# Nanobody swaps against an Arcicella protein-tyrosine-phosphatase

The target was a protein-tyrosine-phosphatase from Arcicella, possibly a single domain of it.

Target sequence: MFSFFQKKRDKNNPLFSNIHTDVHSHLIPGVDDGSPDMETSLQFLKALNNLGFKKIITTPHVMTDFYPNTSKDLIEKYNTLKERLVLENIDIDLQLGAEYFLDENFEHLIKNDDLLTFGDNHILIEMSFIEPYRELHQVLFNLISKGYKPILAHPERYPYFVNKLNKLDNIKDMGCAFQVNVLSLTNYYGKVVNKLAMQLFANNMVEFIGTDLHHNRHLSAIQNFPANMQKLVEKTKNLNNTL

Starting nanobody, numbered sequentially: QVQLVESGGGPVEAGGSLRLSCAASGRILGRPLFAWFRQAPGKEREFLSVLEWGSRSTSIADSVKGRFTMSRDPAKITVYLQMNGLKPEDTAVYYCAAMGADNYFGYRSPEGYDDWGQGTQVTVSS

Folding the sequences together gives this model.
């Protein structure tokens, strides 16, 4: 039962203290498939802080018809969550972005400059699990032309990129950064996702690492993140601390 | 937990059409993918189609391409399978299934699906 045993964790260094900033999580209560309520959000934030994160950029879904969140509504709910952090004496820097699904409405949001950005004008985008967005290159061009810095979420999780590293390389050549999920460095999402994640690291294609935390099963797996993968993450020249 | 209830099955003559419905309820926010499978007597469950709720993107199995299409109605929280040109070989129990975002991205395999309906029988007479 080789997979049953994990390498020992370095007790003198909280798991993610060297990364400092988590980017990509779903902690705004009740707006998507992440945290369902305020108490769960606070529990997750306390747990992330205990893992060594000092800054959290939470990125609720924005997707036509399924997660029809507006910037105004997200900001209001984010402010309510921040007030509770103060009342609970939780010492964490919480920031708000969004995870934008690429669709026609997103193209409208670009035109109107109605985008929740983080860090140095970064924006997190995602695509369908079934097929890439047909106008991906035009969307990237439009974003970059307006001074946005696009980040493609979890490229290792799209089946259509398996054995297509050249397509991912083309996306990076257009100026898009990549965010890989920490659990993709384990078997949580399966061996195929793990293999592609490892290929992205081996080819120096990863700028950001994020938890993509939605629920307790994610949190449990993150808390048990293997020590050898912790060392890999610490050695990777990621840009998380610039956010 | 998502609950799925199929309807619209029944007997049909070869060459005919049926539309299956799958009404979803419960925590659908955690289920981006919905699929149709079928199981003929003595056979394993066969993937037919998948729909990504948010994007409306679909993928259809080669065996039914051109005859079957999948769609949704967001107001009724329902997915549909339109089946045209039915053949006796299409006789099976048809299942609706839903998959969460965590699951292995092999959406063509039944093992990745978290929730299943009870199934609806389609019987195509020659």
């Amino acid at each position: 039962m080789f997979s049953f045993f994990q390498k020992k964790r370095d007790k003198n260094n909280p798991l993610f203290s060297n990364i400092h900033t988590d980017v990509h999580s779903h902690l705004i209560p009740g707006v998507d498939d992440g945290s369902p309520d305020m108490e769960t959000s606070l529990q997750f934030l306390k747990a992330l802080n205990n893992l060594g994160f000092k800054k959290i950029i939470t990125t609720p879904h924005v997707m036509t018809d399924f997660y029809p969140n507006t910037s105004k509504d997200l900001i209001e709910k984010y402010n309510t969550l921040k007030e509770r952090l103060v009342l609970e004496n939780i010492d964490i820097d919480l920031q708000l972005g969004a995870e934008y699904f690429l669709d026609e409405n997103f193209e409208h949001l670009i035109k109107n400059d109605d985008l929740l950005t983080f860090g140095d004008n970064h924006i997190l985008i995602e695509m369908s699990f079934i097929e890439p967005y047909r106008e991906l290159h035009q969307v990237l061009f439009n974003l970059i032309s307006k001074g946005y810095k696009p980040i493609l979420a979890h490229p290792e999780r799209y089946p259509y990129f398996v054995n297509k590293l050249n397509k991912l390389d083309n996306i990076k050549d257009m100026g898009c950064a990549f965010q890989v999920n920490v659990l993709s460095l384990t078997n949580y999402y399966g061996k195929v996702v793990n293999k592609l994640a490892m290929q992205l690291f081996a080819n120096n294609m990863v700028e950001f690492i994020g938890t993509d935390l939605h629920h307790n099963r994610h949190l449990s797996a993150i808390q048990n993140f293997p020590a050898n993968m912790q060392k890999l993450v610490e050695k990777t020249k990621n840009l998380n601390n610039t956010l | 937990q998502v609950q799925l209830v199929e309807s619209g099955g029944g007997p049909v003559e070869a060459g005919g059409s049926l539309r299956l419905s799958c009404a979803a309820s419960g925590r659908i926010l955690g289920r981006p993918l919905f699929a149709w499978f079928r199981q003929a007597p003595g056979k394993e469950r066969e993937f037919l189609s998948v729909l990504e709720w948010g994007s409306r993107s679909t993928s259809i199995a080669d065996s039914v391409k051109g005859r079957f299409t999948m769609s949704r109605d967001p107001a009724k929280i329902t997915v549909y399978l339109q089946m045209n040109g039915l053949k006796p070989e299409d006789t099976a129990v048809y299942y609706c299934a839903a998959m969460g975002a965590d699951n292995y991205f092999g959406y063509r395999s039944p093992e990745g699906y978290d929730d299943w309906g009870q199934g609806t029988q389609v019987t195509v007479s020659s």

Every structure and effect described here came from a computer model's view of the complex, not from measurement.

## Trial 1

The binder received valine in place of both Leu51 and Phe105. Leu51 had grazed target Ile130, while Phe105, in CDR3, had nestled among target Tyr158, Pro159, Val162, Val192 and Val193. The prediction classed this mutant as affinity-reducing, so the starting design remained the baseline.

Val51 still grazed Ile130, but Val105 only skimmed the hydrophobic patch, probably being too small to replace a ring.

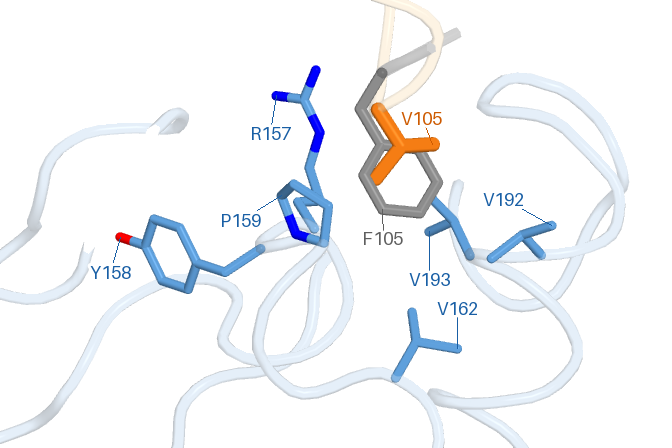
Valine (orange) in place of binder Phe105 (gray), with target residues (blue) including Tyr158, Pro159 and Val193. The close-ups each come from a single predicted structure, whose polar contacts are dashed; the text follows the consensus of the predictions, so the two can differ.

## Trial 2

The binder was altered by lysine in place of Ser57, methionine in place of Tyr104 and glutamate in place of Ser109. Only Ser57, in CDR2, had made steady contact, touching target Ile130 and hydrogen-bonding to Glu131. The predicted grip tightened, and this became the baseline.

Lys57 formed a salt bridge with Glu131, Met104 lay against target Phe129, and Glu109 made no lasting contact. Either charge pairing or hydrophobic packing may have helped.

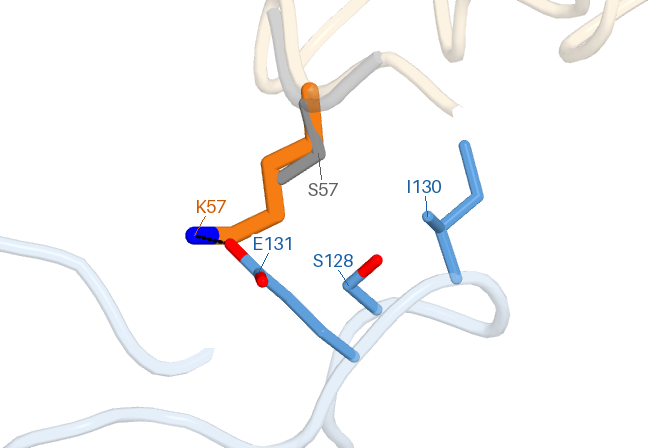
Lysine in place of binder Ser57, beside target Ser128, Ile130 and Glu131.

## Trial 3

Phenylalanine went in place of both Leu33 and Glu52, and leucine in place of Lys57. Leu33 had brushed target Ile130, Glu52 in CDR2 had hydrogen-bonded to target Ser128 and the Phe129 backbone, and Lys57 had paired with target Glu131. The model indicated that binding would be severely compromised, and the baseline stood.

Phe33 reached Phe129, and Phe52 gained target Met63 and Phe101. That packing apparently could not repay the lost hydrogen bonds and salt bridge.

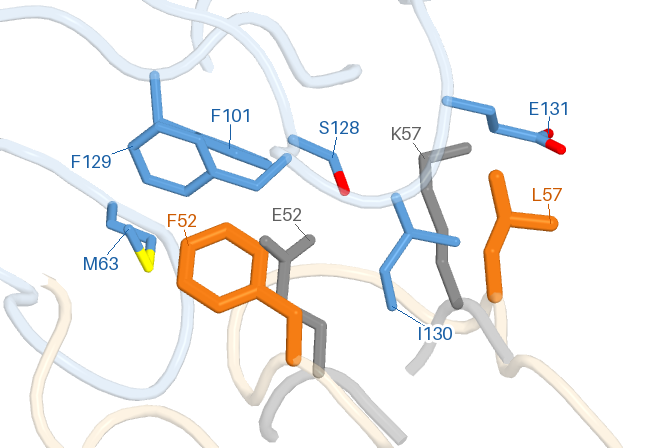
Phenylalanine in place of binder Glu52 and leucine in place of Lys57, near target Ser128, Phe129 and Glu131.

## Trial 4

The swaps were isoleucine in place of Leu29 and tyrosine in place of Gly106. Leu29, in CDR1, had rested on target Phe66 and Tyr67; Gly106, in CDR3, had no steady partner. The pair appeared to improve modelled binding and joined the baseline.

Ile29 kept a backbone hydrogen bond to Tyr67 and traded Phe66 for target Asp32. Tyr106 hydrogen-bonded to the target backbone at Tyr189 and Val192 and covered Gly190, while binder Tyr107 gained target Ile130. The broader CDR3 footprint plausibly contributed.

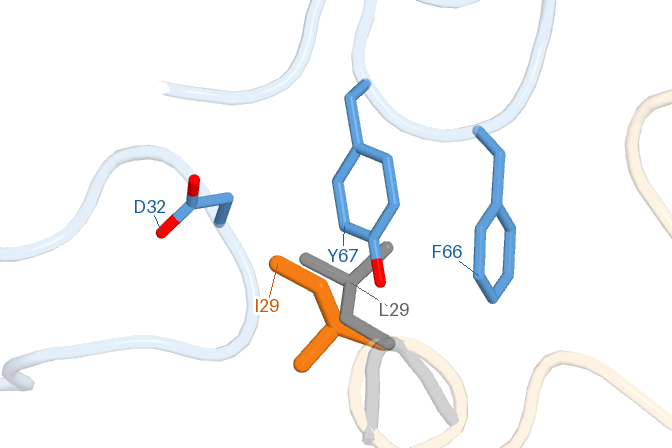
Isoleucine in place of binder Leu29, with target Asp32, Phe66 and Tyr67.

## Trial 5

Lysine went in place of Arg31, which had hardly met target Phe66, and aspartate in place of Glu52, the partner of target Ser128 and Phe129. Under these swaps, predicted binding was worse, and neither was kept.

Lys31 stayed peripheral. Asp52 held Ser128 but lost the bond to the Phe129 backbone, suggesting that the shorter acid lacked reach.

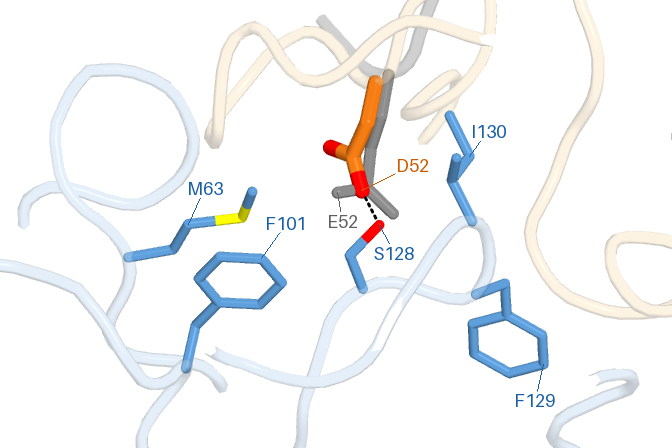
Aspartate in place of binder Glu52, near target Ser128, Phe129 and Ile130.

## Trial 6

CDR1 received proline in place of Gly30, which had grazed target Asp33, and methionine in place of Leu33, which had no stable contact. The computed classification was affinity-enhancing, making this the baseline.

Pro30 settled against Asp33, and binder Met33 against target Ile130. Binder Ile29 lost its contacts, but Arg31 gained a salt bridge to target Glu126, a hydrogen bond to His61 and packing against Phe66. Proline's restricted backbone may have repositioned the loop.

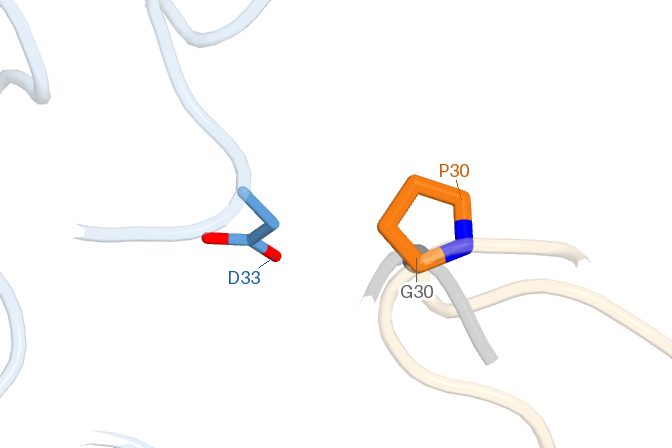
Proline in place of binder Gly30, beside target Asp33.

## Trial 7

The binder took lysine in place of Arg56, which had salt-bridged target Asp65, and glutamate in place of Ser59, at the fringe of target Ile130. Its predicted grip stayed about as it was, and the baseline was retained.

Lys56 preserved the bridge and Glu59 remained marginal, so either positive side chain seemed to satisfy Asp65.

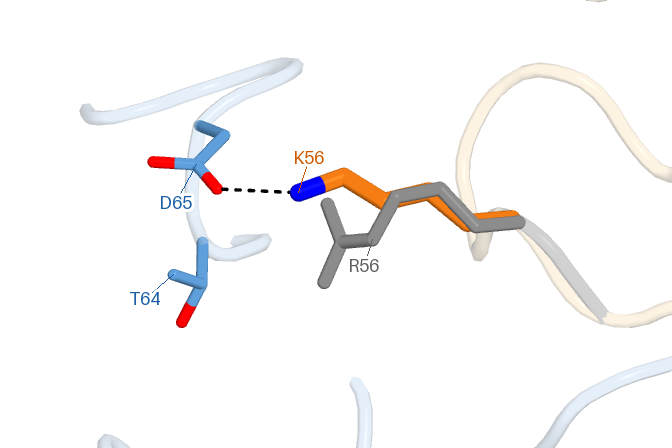
Lysine in place of binder Arg56, with target Thr64 and Asp65.

## Trial 8

Arginine went in place of Pro30, which had leaned on target Asp33, and methionine in place of Glu52, which had bonded to target Ser128 and Phe129. Binding was expected to be compromised, and both swaps were dropped.

Arg30 reached the backbone of target Gly34 and binder Ile29 regained its contacts, but binder Arg31 lost its partners. Met52 offered packing without hydrogen bonds. Either loss could have explained the result.

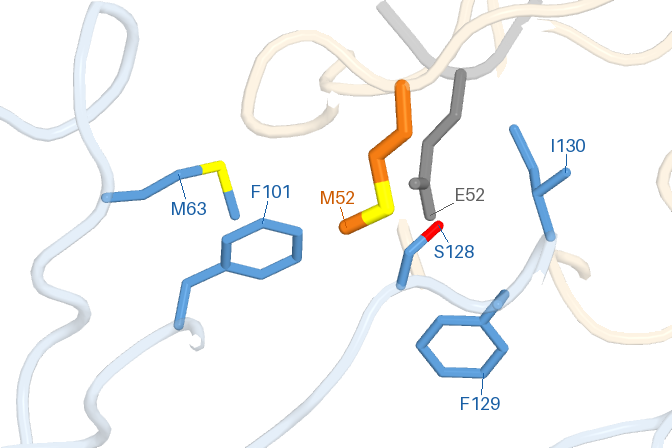
Methionine in place of binder Glu52, near target Phe101, Ser128 and Phe129.

## Trial 9

This trial put lysine in place of Arg31, serine in place of Gly54 and tyrosine in place of Ser55. Arg31 had engaged target His61, Phe66 and Glu126, Gly54 had skimmed target Met63 and Phe66, and Ser55 had touched target Phe101. Together they appeared to impair modelled binding, leaving the baseline unchanged.

Ser54 and Tyr55 added packing, while Lys31 lay against target Asp33, Phe66 and Tyr67 without polar bonds. Lysine probably could not reproduce the bonding of arginine's broad guanidinium group.

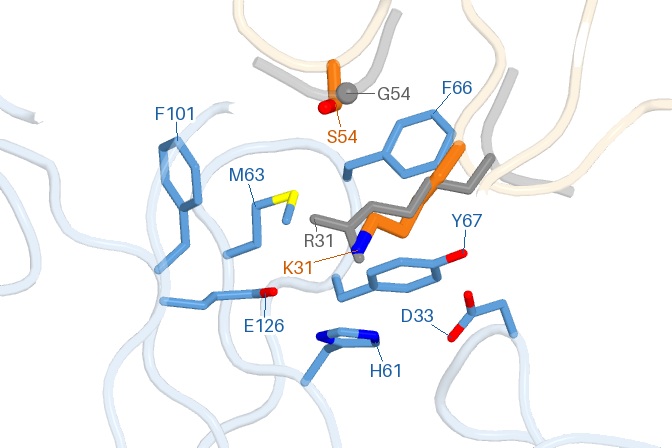
Lysine in place of binder Arg31 and serine in place of Gly54, around target His61, Phe66 and Glu126.

## Trial 10

The swaps were tyrosine in place of Arg31, threonine in place of Ser55 and asparagine in place of Tyr107. Arg31 had bridged to target Glu126, Ser55 had met target Phe101, and Tyr107 had covered target Ile130 and Pro159. Under these changes, computed binding was worse, and the baseline held.

Thr55 kept Phe101, but Tyr31 disengaged and Asn107 scarcely reached the target. Binder Arg56 also lost its salt bridge, so the cost may have been shared.

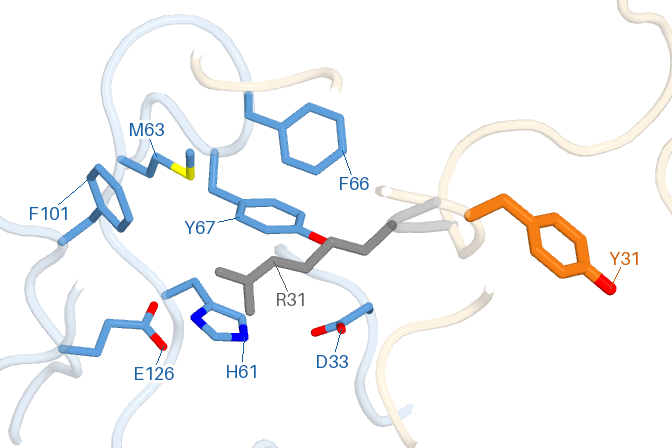
Tyrosine in place of binder Arg31, with target His61, Phe66 and Glu126.

## Trial 11

Asparagine went in place of Glu52, the hydrogen-bond partner of target Ser128 and Phe129, and isoleucine in place of Thr58, which had brushed target Ile130. The prediction classed the mutant as strongly affinity-reducing, and it was discarded.

Ile58 stayed marginal, while Asn52 made neither hydrogen bond. A shorter, neutral amide seemed a poor substitute for glutamate, although its effect was not isolated.

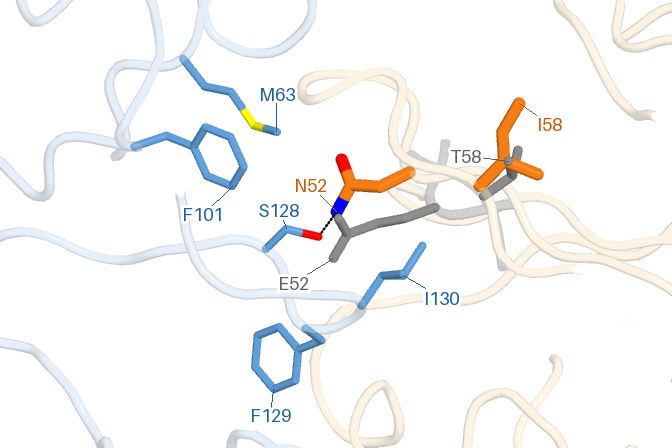
Asparagine in place of binder Glu52 and isoleucine in place of Thr58, near target Ser128, Phe129 and Ile130.

## Trial 12

The binder was altered by tyrosine in place of both Lys57, which had paired with target Glu131, and Met104, which had rested on target Phe129. Its modelled grip was essentially unchanged, and the baseline stayed.

Tyr104 kept Phe129, and Tyr57 lay across target Ser128, Ile130 and Glu131. The salt bridge therefore looked dispensable, perhaps because aromatic packing compensated.

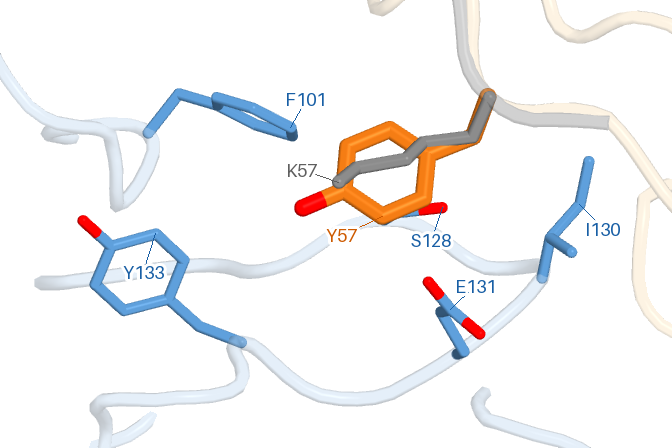
Tyrosine in place of binder Lys57, beside target Ser128, Ile130 and Glu131.

## Trial 13

Asparagine went in place of Arg56, the partner of target Asp65, and isoleucine in place of Tyr107, which had spanned target Ile130 and Pro159. The model indicated that binding would suffer, so neither swap was carried forward.

Asn56 lost steady contact, Ile107 only grazed the surface, and binder Tyr106 lost packing against target Val192 and Val193. Removing the charge, the ring or both probably accounted for the decline.

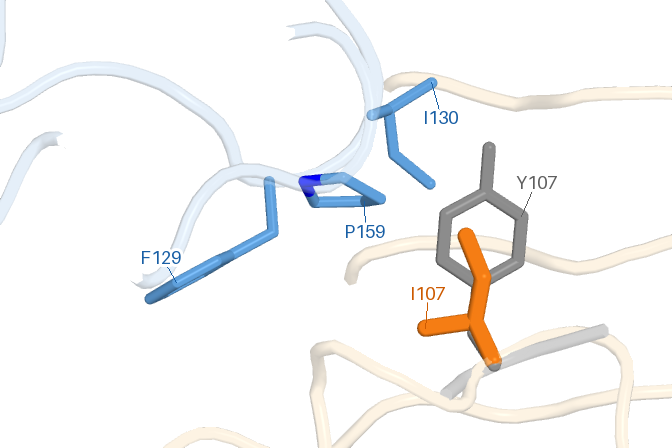
Isoleucine in place of binder Tyr107, with target Phe129, Ile130 and Pro159.

## Trial 14

CDR2 received tyrosine in place of Val50, which had pressed on target Ile130, and phenylalanine in place of Gly54, which had skimmed target Met63 and Phe66. The pair appeared to impair predicted binding greatly and was rejected.

Tyr50 kept Ile130, and Phe54 met target Met63, Phe66 and Phe101, so the contacts did not explain the drop. Crowding or backbone strain was possible.

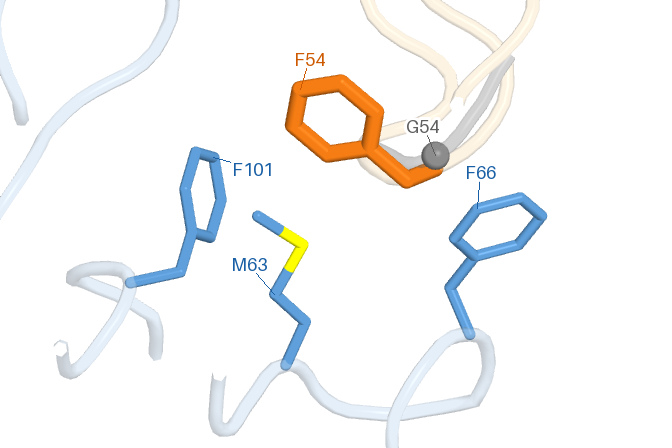
Phenylalanine in place of binder Gly54, among target Met63, Phe66 and Phe101.

## What the target wanted

The best design carried the swaps from trials 2, 4 and 6 and was predicted to bind far better than the start, with a confidently modelled interface.

Final sequence: QVQLVESGGGPVEAGGSLRLSCAASGRIIPRPMFAWFRQAPGKEREFLSVLEWGSRKTSIADSVKGRFTMSRDPAKITVYLQMNGLKPEDTAVYYCAAMGADNMFYYREPEGYDDWGQGTQVTVSS

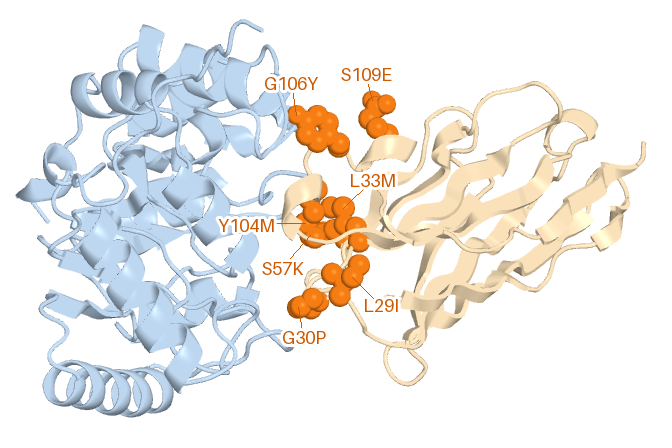
The final complex, with the target pale blue, the binder pale orange and side chains differing from the start as orange spheres.

In CDR1, the predictions favored Arg31 reaching target His61 and Glu126, accompanied by Pro30 and Met33. In CDR2, they favored glutamate at 52 for target Ser128 and the Phe129 backbone, a positive charge at 56 for target Asp65, and lysine or tyrosine at 57.

In CDR3, they favored aromatic side chains: Phe105 in the hydrophobic patch around target Pro159, Tyr106 along the target backbone near Val192, and Tyr107 over target Ile130. Binder Trp53, Ala101 and Asp102 also made contacts but were never varied.

The predictions disfavored designs that replaced Glu52 or Arg31, removed the rings at 105 or 107, neutralized position 56, or enlarged 50 and 54 together. Because every trial combined swaps, each single-position preference remained an inference.